# Fitting a nanobody to a mycobacterial antitoxin

A protein surface rich in charges and amides is already well served by water, and a binder must compensate every polar group it covers. This was the problem posed by an antitoxin from Mycobacteriaceae, whose helices and loops presented arginines, carboxylates and amides among scattered aliphatic side chains.

Target sequence: MVDFPSARSRTGGISVTTTERGLPLALKIDAREMNKDPRLLAEEILGLCRLAAARAQVARRRELSAHDVDPVVIRNLQLATEDDLRRAEAATDRDDEVLPDSWLRSV

Starting nanobody (VHH) sequence: EVQLQASGGGLVQAGGSLRLSCAASRSSFDIRIRGWYRQAPGKQRELVASITLFGGAEYPDSVKGRFAISRDNAENTVYLQMNSLKPEDTAVYYCNTRFNSDDDFWGQGTQVTVSS

Predicted structure:
């Protein structure tokens, strides 16, 4: 049985469970986290949902690659890339702000 | 019903550039434009650029390095910058969303014609 995507905050006081696309299914917030500015709390929750989805999608991409699935097939699934996961991890860690002025990027 | 509007096509000489844009008829966070496809007469529709939920982009080898996809999250609009255009790029270009697991939503495409 496949577990739903999940992520926890650095403190462990916030946990999310999501669909593979990052839509929240469950949320657990410890009382200690409720003293935060509501905007900052909301942003943290959203970042965790994105991280949960990115983890699950990259795991699926890695599994397909390990089974030598045609890259064209994998590309059509539009799964998160390794770079997507790194950005989602950085956003939730906030050790160094490396995000551009917006999430939208040209390649 | 969701409709996608692709625009920005036209006639351009080889080596030229065009920028396509795509917007949904309903602005909603649950509608996600997935990428760009093209279809030349007598050929199957093919993916030419995709953008992930997280902003990552992928391209087939035929356009890699020449095309760039981007998304404006605030406007739920997706763009395709096409550079170094070739006559082989001539096609109707479509943007696409998948609202349900099996239903692709398309709109009228935009014609791109590259003359030699």
């Amino acid at each position: 049985m496949v577990d739903f995507p999940s992520a926890r905050s650095r403190t462990g006081g916030i946990s999310v469970t999501t669909t593979e696309r990052g839509l929240p299914l469950a949320l657990k917030i410890d009382a200690r986290e409720m003293n935060k500015d509501p905007r900052l709390l909301a942003e943290e929750i959203l970042g965790l949902c994105r991280l949960a989805a990115a983890r699950a999608q990259v795991a699926r991409r890695r599994e397909l690659s390990a089974h030598d699935v045609d890259p064209v097939v994998i590309r059509n699934l539009q799964l998160a890339t390794e770079d997507d996961l790194r950005r989602a991890e950085a956003a939730t860690d906030r050790d160094d702000e490396v995000l551009p002025d917006s999430w939208l990027r040209s390649v | 019903e969701v409709q996608l509007q692709a625009s920005g096509g036209g006639l351009v000489q080889a080596g030229g550039s065009l920028r396509l844009s795509c917007a949904a008829s309903r602005s909603s966070f649950d509608i996600r434009i997935r990428g760009w496809y093209r279809q030349a007469p007598g050929k199957q529709r093919e993916l030419v650029a995709s953008i992930t939920l997280f902003g990552g982009a992928e391209y087939p080898d035929s356009v890699k390095g020449r095309f760039a996809i981007s998304r404006d999250n605030a406007e739920n609009t997706v763009y395709l910058q096409m550079n170094s255009l070739k006559p082989e790029d001539t096609a109707v270009y479509y943007c696409n969303t998948r609202f349900n697991s099996d239903d692709d939503f398309w709109g009228q495409g935009t014609q791109v014609t590259v003359s030699s």

All structures and binding effects described here were computed, and none was measured. A script chose the mutations, building each candidate on the current lead, initially the starting nanobody. Residues are numbered sequentially along each chain, without an antibody numbering scheme.

## 1. I31->L + F54->L + G56->S

In the binder's CDR2, F54 lay against target R50, A53, A54, Q57, A80 and D84, its backbone hydrogen-bonded to target R87. The G56 backbone bonded to target D84, while I31 in CDR1 had no steady partner.

The variant behaved in prediction as a compromised binder and was set aside. It could not be placed reliably on the target, and no single mutation could be blamed.

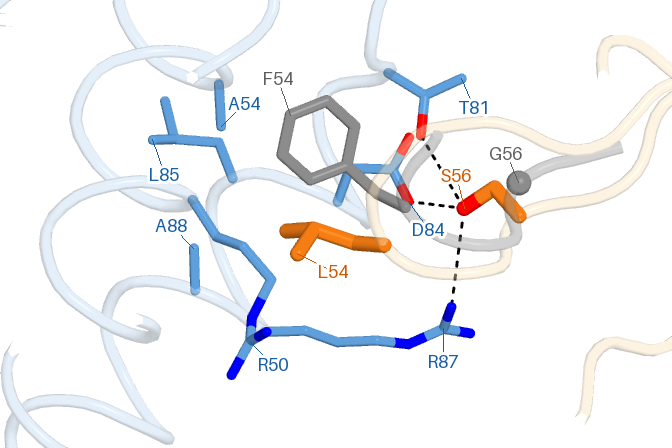
F54->L and G56->S near target R50, D84 and R87, with old side chains gray, new ones orange and target residues blue. Dashes in these pictures mark polar contacts in a single prediction; the description keeps to bonds found in a majority of the models.

## 2. R34->K + G56->H + Y59->G

R34 in CDR1 hydrogen-bonded to target Q78 and the target N76 backbone. In CDR2, G56 bonded to target D84 and Y59 grazed target R75.

With these mutations, predicted binding was essentially unaffected, and the lead stood. The nanobody sat differently, and none of the new residues made steady contact, so the tie said little about their fit in the original arrangement.

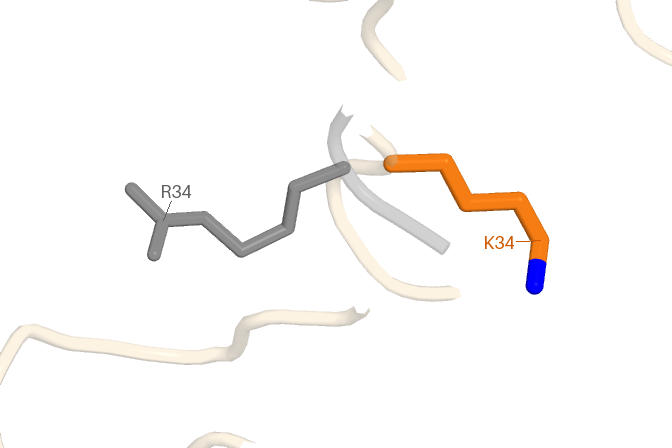
R34->K, with the old binder laid onto the new pose and no target residue close enough to draw.

## 3. T52->Y + F54->W + G56->N

Within CDR2, T52 and the G56 backbone hydrogen-bonded to target D84, while F54 covered the helical surface around target A54.

Toward the target, this variant was a worse predicted binder than the current lead. No dependable pose emerged. Larger side chains may have crowded the loop, although their effects could not be separated.

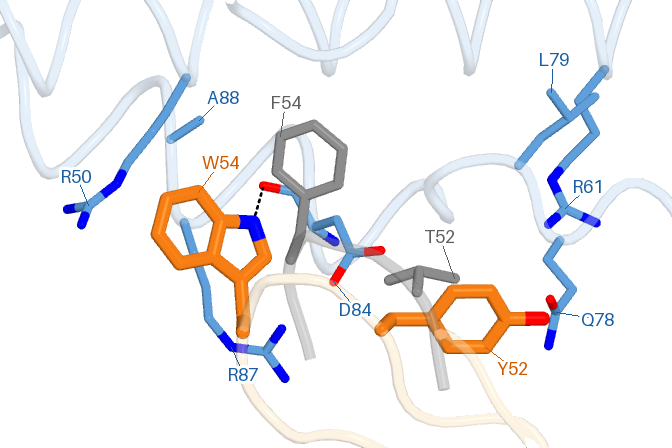
F54->W and T52->Y near target R50, Q78, D84 and R87.

## 4. I33->S

I33 in CDR1 made no steady contact with the target.

Variant I33->S behaved as a greatly improved binder in prediction and became the current lead. S33 rested against target Q78 and hydrogen-bonded to it. The pose shifted, bringing binder F29 onto target P24 and binder R32 onto target Q57, near the like charge of target R60. Binder R34 gave up most of its contact with Q78, and binder F54 left target A53. A small hydroxyl probably suited the glutamine amide better than a branched hydrocarbon had.

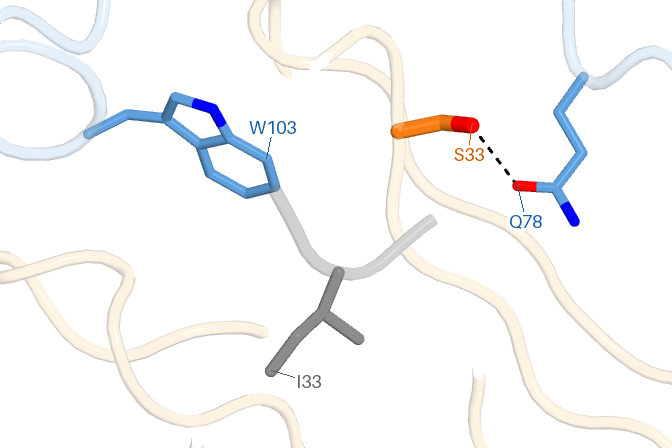
I33->S near target Q78 and W103, with the old binder laid onto the new pose.

## 5. S33->L + R34->M + S101->K

In CDR1, S33 bonded to target Q78, which R34 now only brushed. S101 in CDR3 touched target L23 and bonded through its backbone to target R21.

Here predicted binding suffered severely, and no credible pose remained. Leucine cannot reproduce the serine's side-chain hydrogen bond, but any of the mutations could have contributed.

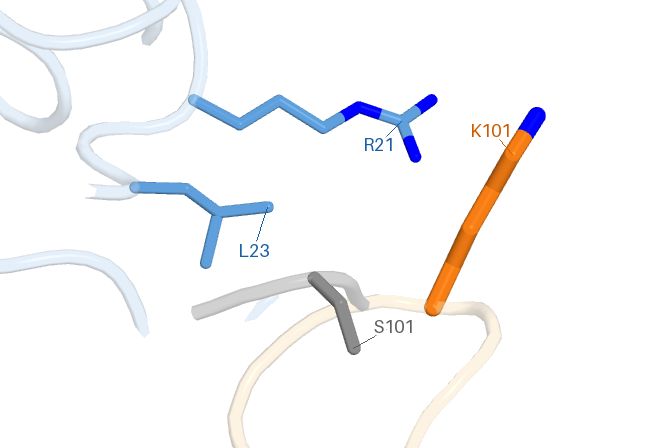
S101->K near target R21 and L23, with the variant laid onto the earlier pose.

## 6. S33->N

S33 in CDR1 both touched and hydrogen-bonded to target Q78.

The S33->N variant was predicted to bind the target far worse than the current lead. Asparagine still touched Q78 but bonded to its backbone. The pose shifted, parting binder F29 from target P24 and binder R32 from target Q57. Polarity alone seemed insufficient: the size and reach of the side chain probably mattered too.

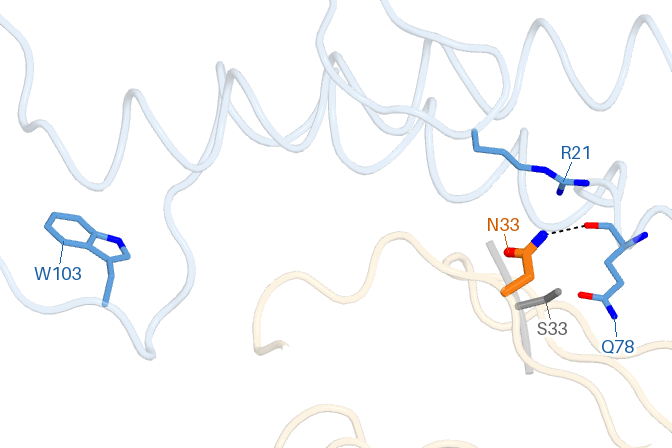
S33->N near target R21, Q78 and W103.

## 7. T52->I + G56->R + N100->W

T52 and G56 in CDR2 hydrogen-bonded to target D84, and N100 in CDR3 to target Q57.

The variant was modelled as a badly compromised binder, with no settled placement. Removing a hydroxyl beside a carboxylate and adding bulk elsewhere were both plausible costs.

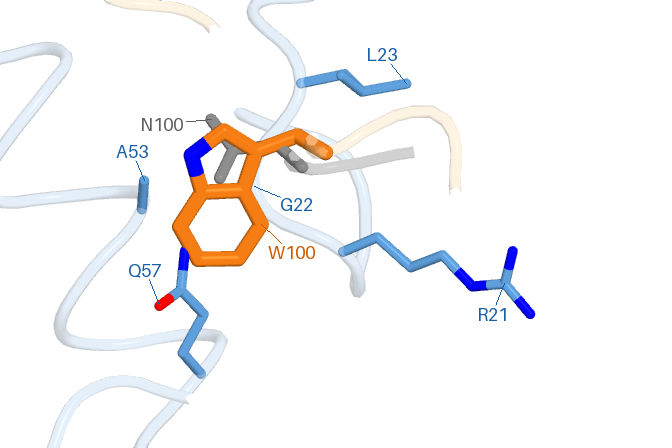
N100->W near target R21, L23 and Q57, with the variant laid onto the earlier pose.

## 8. S27->N + S33->K + Y59->H

In CDR1, S27 had no steady partner and S33 bonded to target Q78. Y59 in CDR2 lightly touched target R75.

With this combination, computed binding suffered heavily, and the pose became uncertain. A long, charged lysine may have fitted poorly where serine had sat, though it was not tested alone.

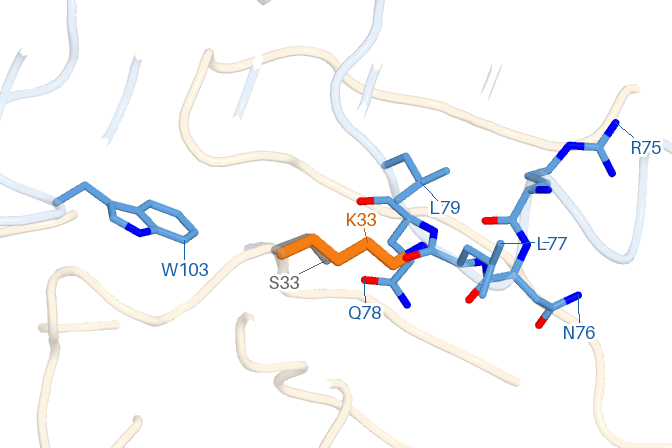
S33->K near target N76, L77 and Q78, with the variant laid onto the earlier pose.

## 9. F54->L

F54 in CDR2 lay against target R50, A54, D84 and A88, with a backbone hydrogen bond to target R87.

Toward the target, the F54->L variant was about as good a predicted binder as the current lead, which was retained. Leucine kept the D84 contact and the R87 bond but lost the other packing. The aromatic ring thus appeared dispensable.

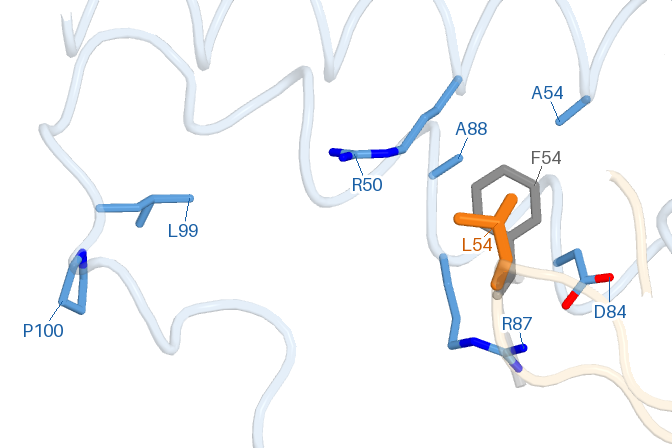
F54->L near target R50, A54, D84, R87 and A88.

## 10. G56->S

G56 in CDR2 hydrogen-bonded to target D84 through its backbone.

Variant G56->S behaved in prediction as roughly equivalent to the current lead and was not adopted. Serine bonded to target T81, D84 and R87, while binder E58 lost contact with T81. The new bonds may only have repaid the cost of displacing water.

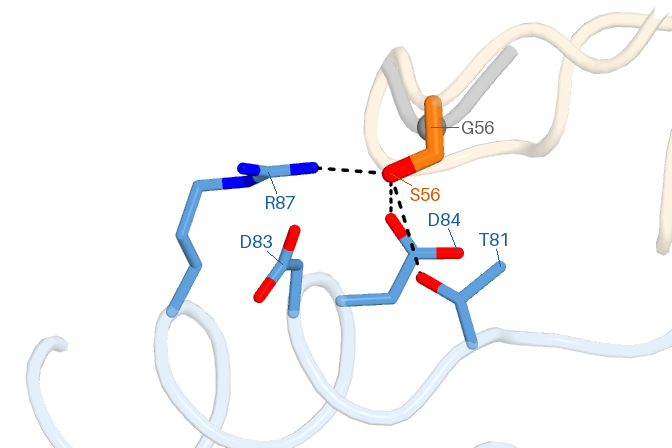
G56->S near target T81, D83, D84 and R87.

## 11. S27->T + R34->N + F54->A

In CDR1, S27 lacked steady contact and R34 skimmed target Q78. F54 in CDR2 covered target R50, A54, D84 and A88.

For this candidate, predicted binding suffered greatly, and no reliable pose was found. Alanine may have left too little packing surface, but the loss of the arginine could equally have mattered.

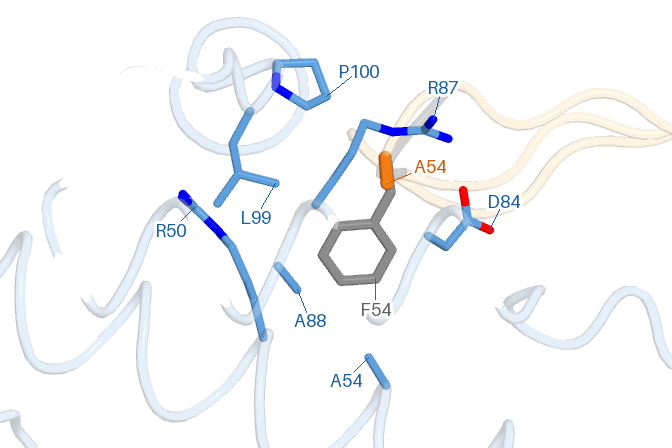
F54->A near target R50, D84 and A88, with the variant laid onto the earlier pose.

## 12. R98->Y

R98 in CDR3 hydrogen-bonded to the backbone of target N76.

Against this target, the R98->Y variant was a far worse predicted binder than the current lead. Yet tyrosine kept that bond and added packing against target R21, L77 and Q78, while binder framework residue Y37 also reached the N76 backbone. The accompanying shift separated binder F29 from target P24 and binder R32 from target Q57. These mixed changes did not explain so large a decline.

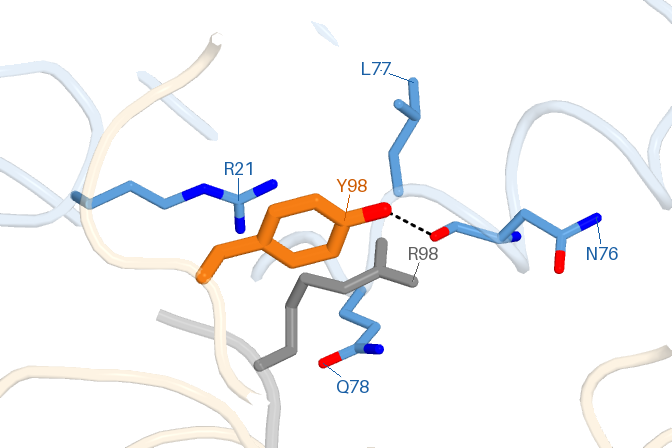
R98->Y near target R21, N76, L77 and Q78.

## 13. D102->Y

D102 in CDR3 formed salt bridges with target R21 and R60.

Variant D102->Y behaved as a severely compromised binder in the computation. Tyrosine found no steady partner. In the shifted pose, binder D30 met target L23, while binder F29 and R32 left target P24 and Q57, respectively. Removing a negative charge from between arginines was the likeliest cause.

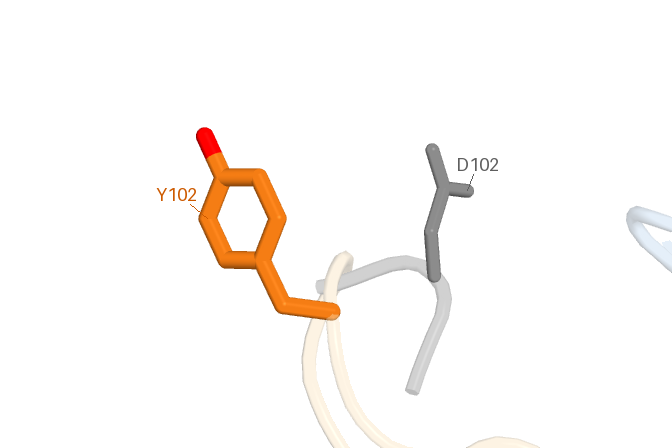
D102->Y, with the old binder laid onto the new pose and no target residue close enough to draw.

## 14. F29->L + F54->L + R98->G

F29 in CDR1 rested on target P24 and L46, and F54 in CDR2 on the helical patch around target D84. R98 in CDR3 bonded to the target N76 backbone.

Under these mutations, predicted binding suffered sharply, leaving no trustworthy pose. Since F54->L alone had been tolerated, suspicion fell on the other mutations or on the combination.

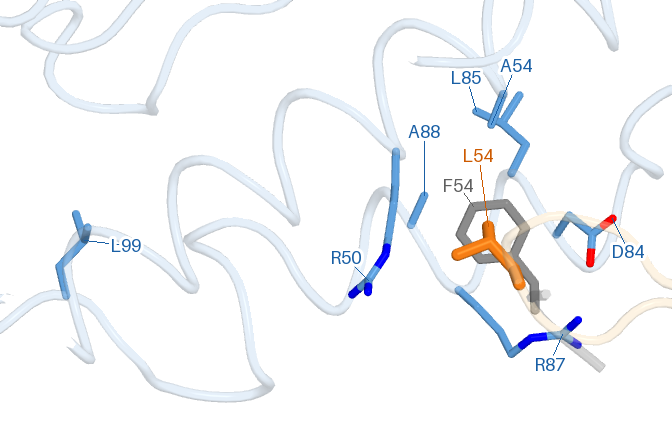
F54->L near target R50, D84, L85 and R87.

## 15. R34->K

R34 in CDR1 made only glancing contact with target Q78.

The R34->K variant was expected to bind the target far worse than the current lead, and could not be placed with confidence. Positive charge alone was apparently insufficient here, although the contacts did not show why. The mutation had been tolerated in candidate 2, but in another sequence and another pose.

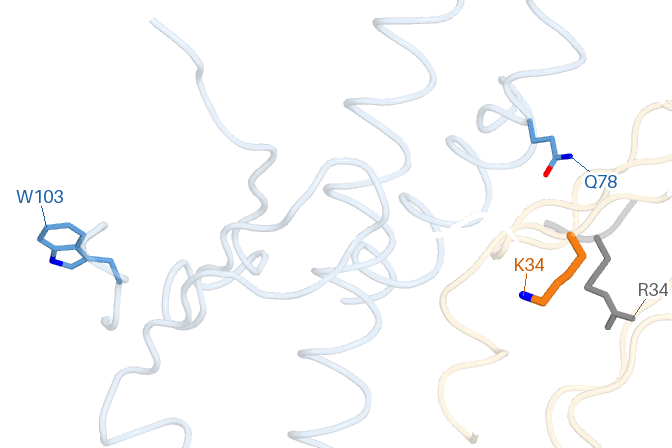
R34->K near target Q78 and W103.

## 16. R34->M

The same CDR1 arginine, at the fringe of target Q78, was exchanged for an uncharged side chain.

Variant R34->M behaved in prediction as a heavily compromised binder. Methionine likewise grazed Q78, but the pose shifted, and binder F29 and R32 left target P24 and Q57. Together with the lysine result, this suggested that arginine supported the lead's binding geometry indirectly.

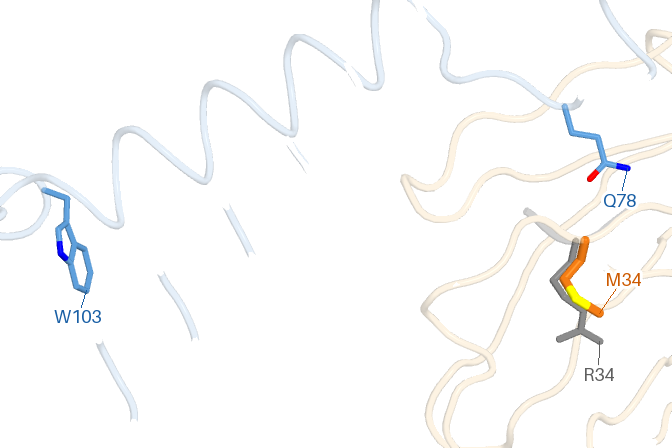
R34->M near target Q78 and W103.

## 17. I51->P

I51 in CDR2 had no steady target partner.

In the case of I51->P, modelled binding suffered greatly. The proline backbone bonded to target Q78, binder S50 bonded to the target R75 backbone, and binder F54 reached target A53 and Q57. Meanwhile binder F29 and R32 left target P24 and Q57. Proline restricts the backbone and lacks an amide hydrogen, so distortion of CDR2 may have outweighed the added contacts.

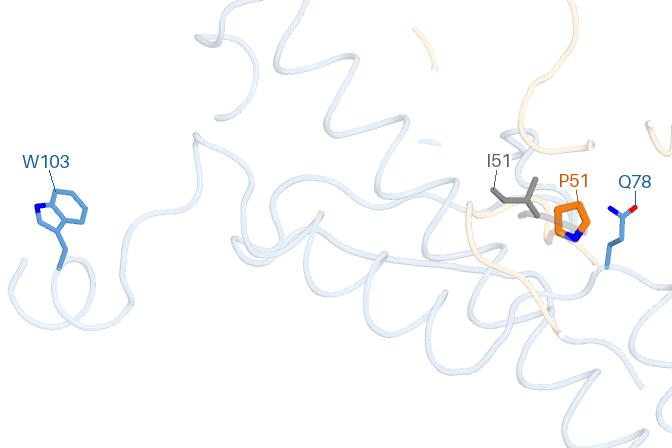
I51->P near target Q78 and W103.

## 18. T52->I + L53->E + N96->K

In CDR2, T52 hydrogen-bonded to target D84 and L53 leaned on target R50. N96 in CDR3 bonded to target Q78.

Toward the target, this variant was a far worse predicted binder than the current lead and had no well-defined pose. Each mutation changed the chemistry of an existing contact, so the cause could not be isolated.

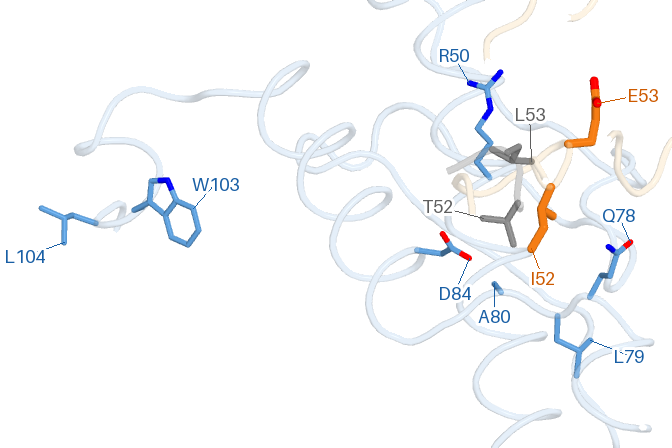
T52->I and L53->E near target R50, Q78, A80 and D84.

## 19. F54->L + G56->S + R98->Y

In CDR2, F54 lay against target R50, A54, D84 and A88, and the G56 backbone bonded to D84. R98 in CDR3 bonded to the target N76 backbone.

The variant behaved as an improved binder in prediction and became the current lead. L54 touched target R50, D84 and A88 and kept the backbone bond to target R87, while S56 bonded to D84 and R87. Y98 retained the N76 bond and lay against target R21, L77 and Q78. The pose shifted, seating binder I31 on target G22, C49 and R50.

Singly, the CDR2 mutations had been neutral and R98->Y very harmful, so the gain belonged to the combination. Perhaps the altered CDR2 permitted a placement that suited both Y98 and I31. Binder F29 and R32 again left target P24 and Q57, showing that those contacts were not essential.

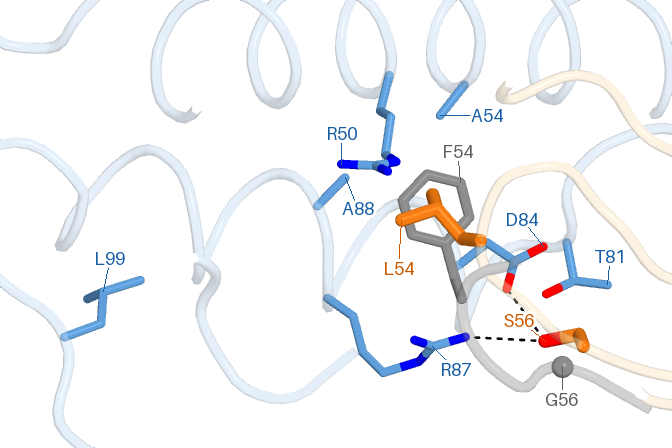
F54->L and G56->S near target R50, T81, D84, R87 and A88.

## The final design and what the target favored

Candidate 19 was the best design overall. It carried I33->S + F54->L + G56->S + R98->Y and was predicted to bind far better than the starting nanobody, through a confidently modelled interface.

Final sequence: EVQLQASGGGLVQAGGSLRLSCAASRSSFDIRSRGWYRQAPGKQRELVASITLLGSAEYPDSVKGRFAISRDNAENTVYLQMNSLKPEDTAVYYCNTYFNSDDDFWGQGTQVTVSS

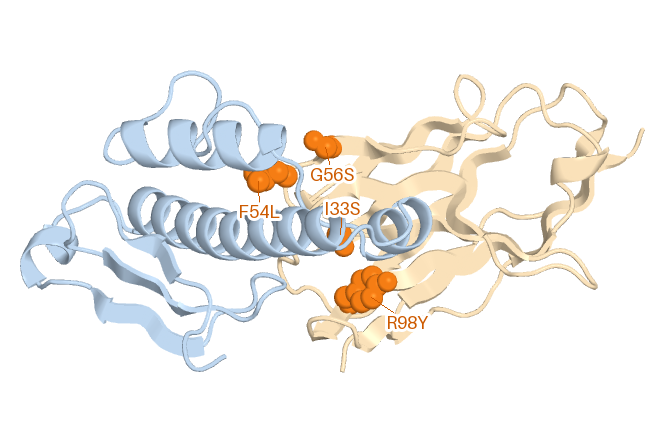
The final complex, with the target pale blue, the binder pale orange and side chains that differ from the start shown as orange spheres.

The predictions favored closely fitted polar groups. Serine at binder position 33, facing target Q78, gave the only gain from a single mutation, and binder N96 bonded to the same glutamine. Target D84 was met by the hydroxyl-bearing binder residues T52 and S56, although glycine also served at 56. In CDR3, the predictions favored a carboxylate at 102, paired with target R60, beside backbone bonds from binder N100 and S101 to target R21.

Hydrophobic side chains surrounded these bonds, with binder F29 on target L46 and binder I31, L53 and L54 against target R50. Position 54 accepted leucine or phenylalanine. Tyrosine at 98, which joined binder Y37 at the target N76 backbone, was favored only in the company of L54 and S56.

The predictions argued against larger side chains at binder position 33, proline at 51, trading away the charge at 102, and replacing R34 once S33 was present, however slight its direct contact. They also discouraged judging a mutation by added contacts alone: on this target, its predicted value depended on the other side chains and on how the whole nanobody sat.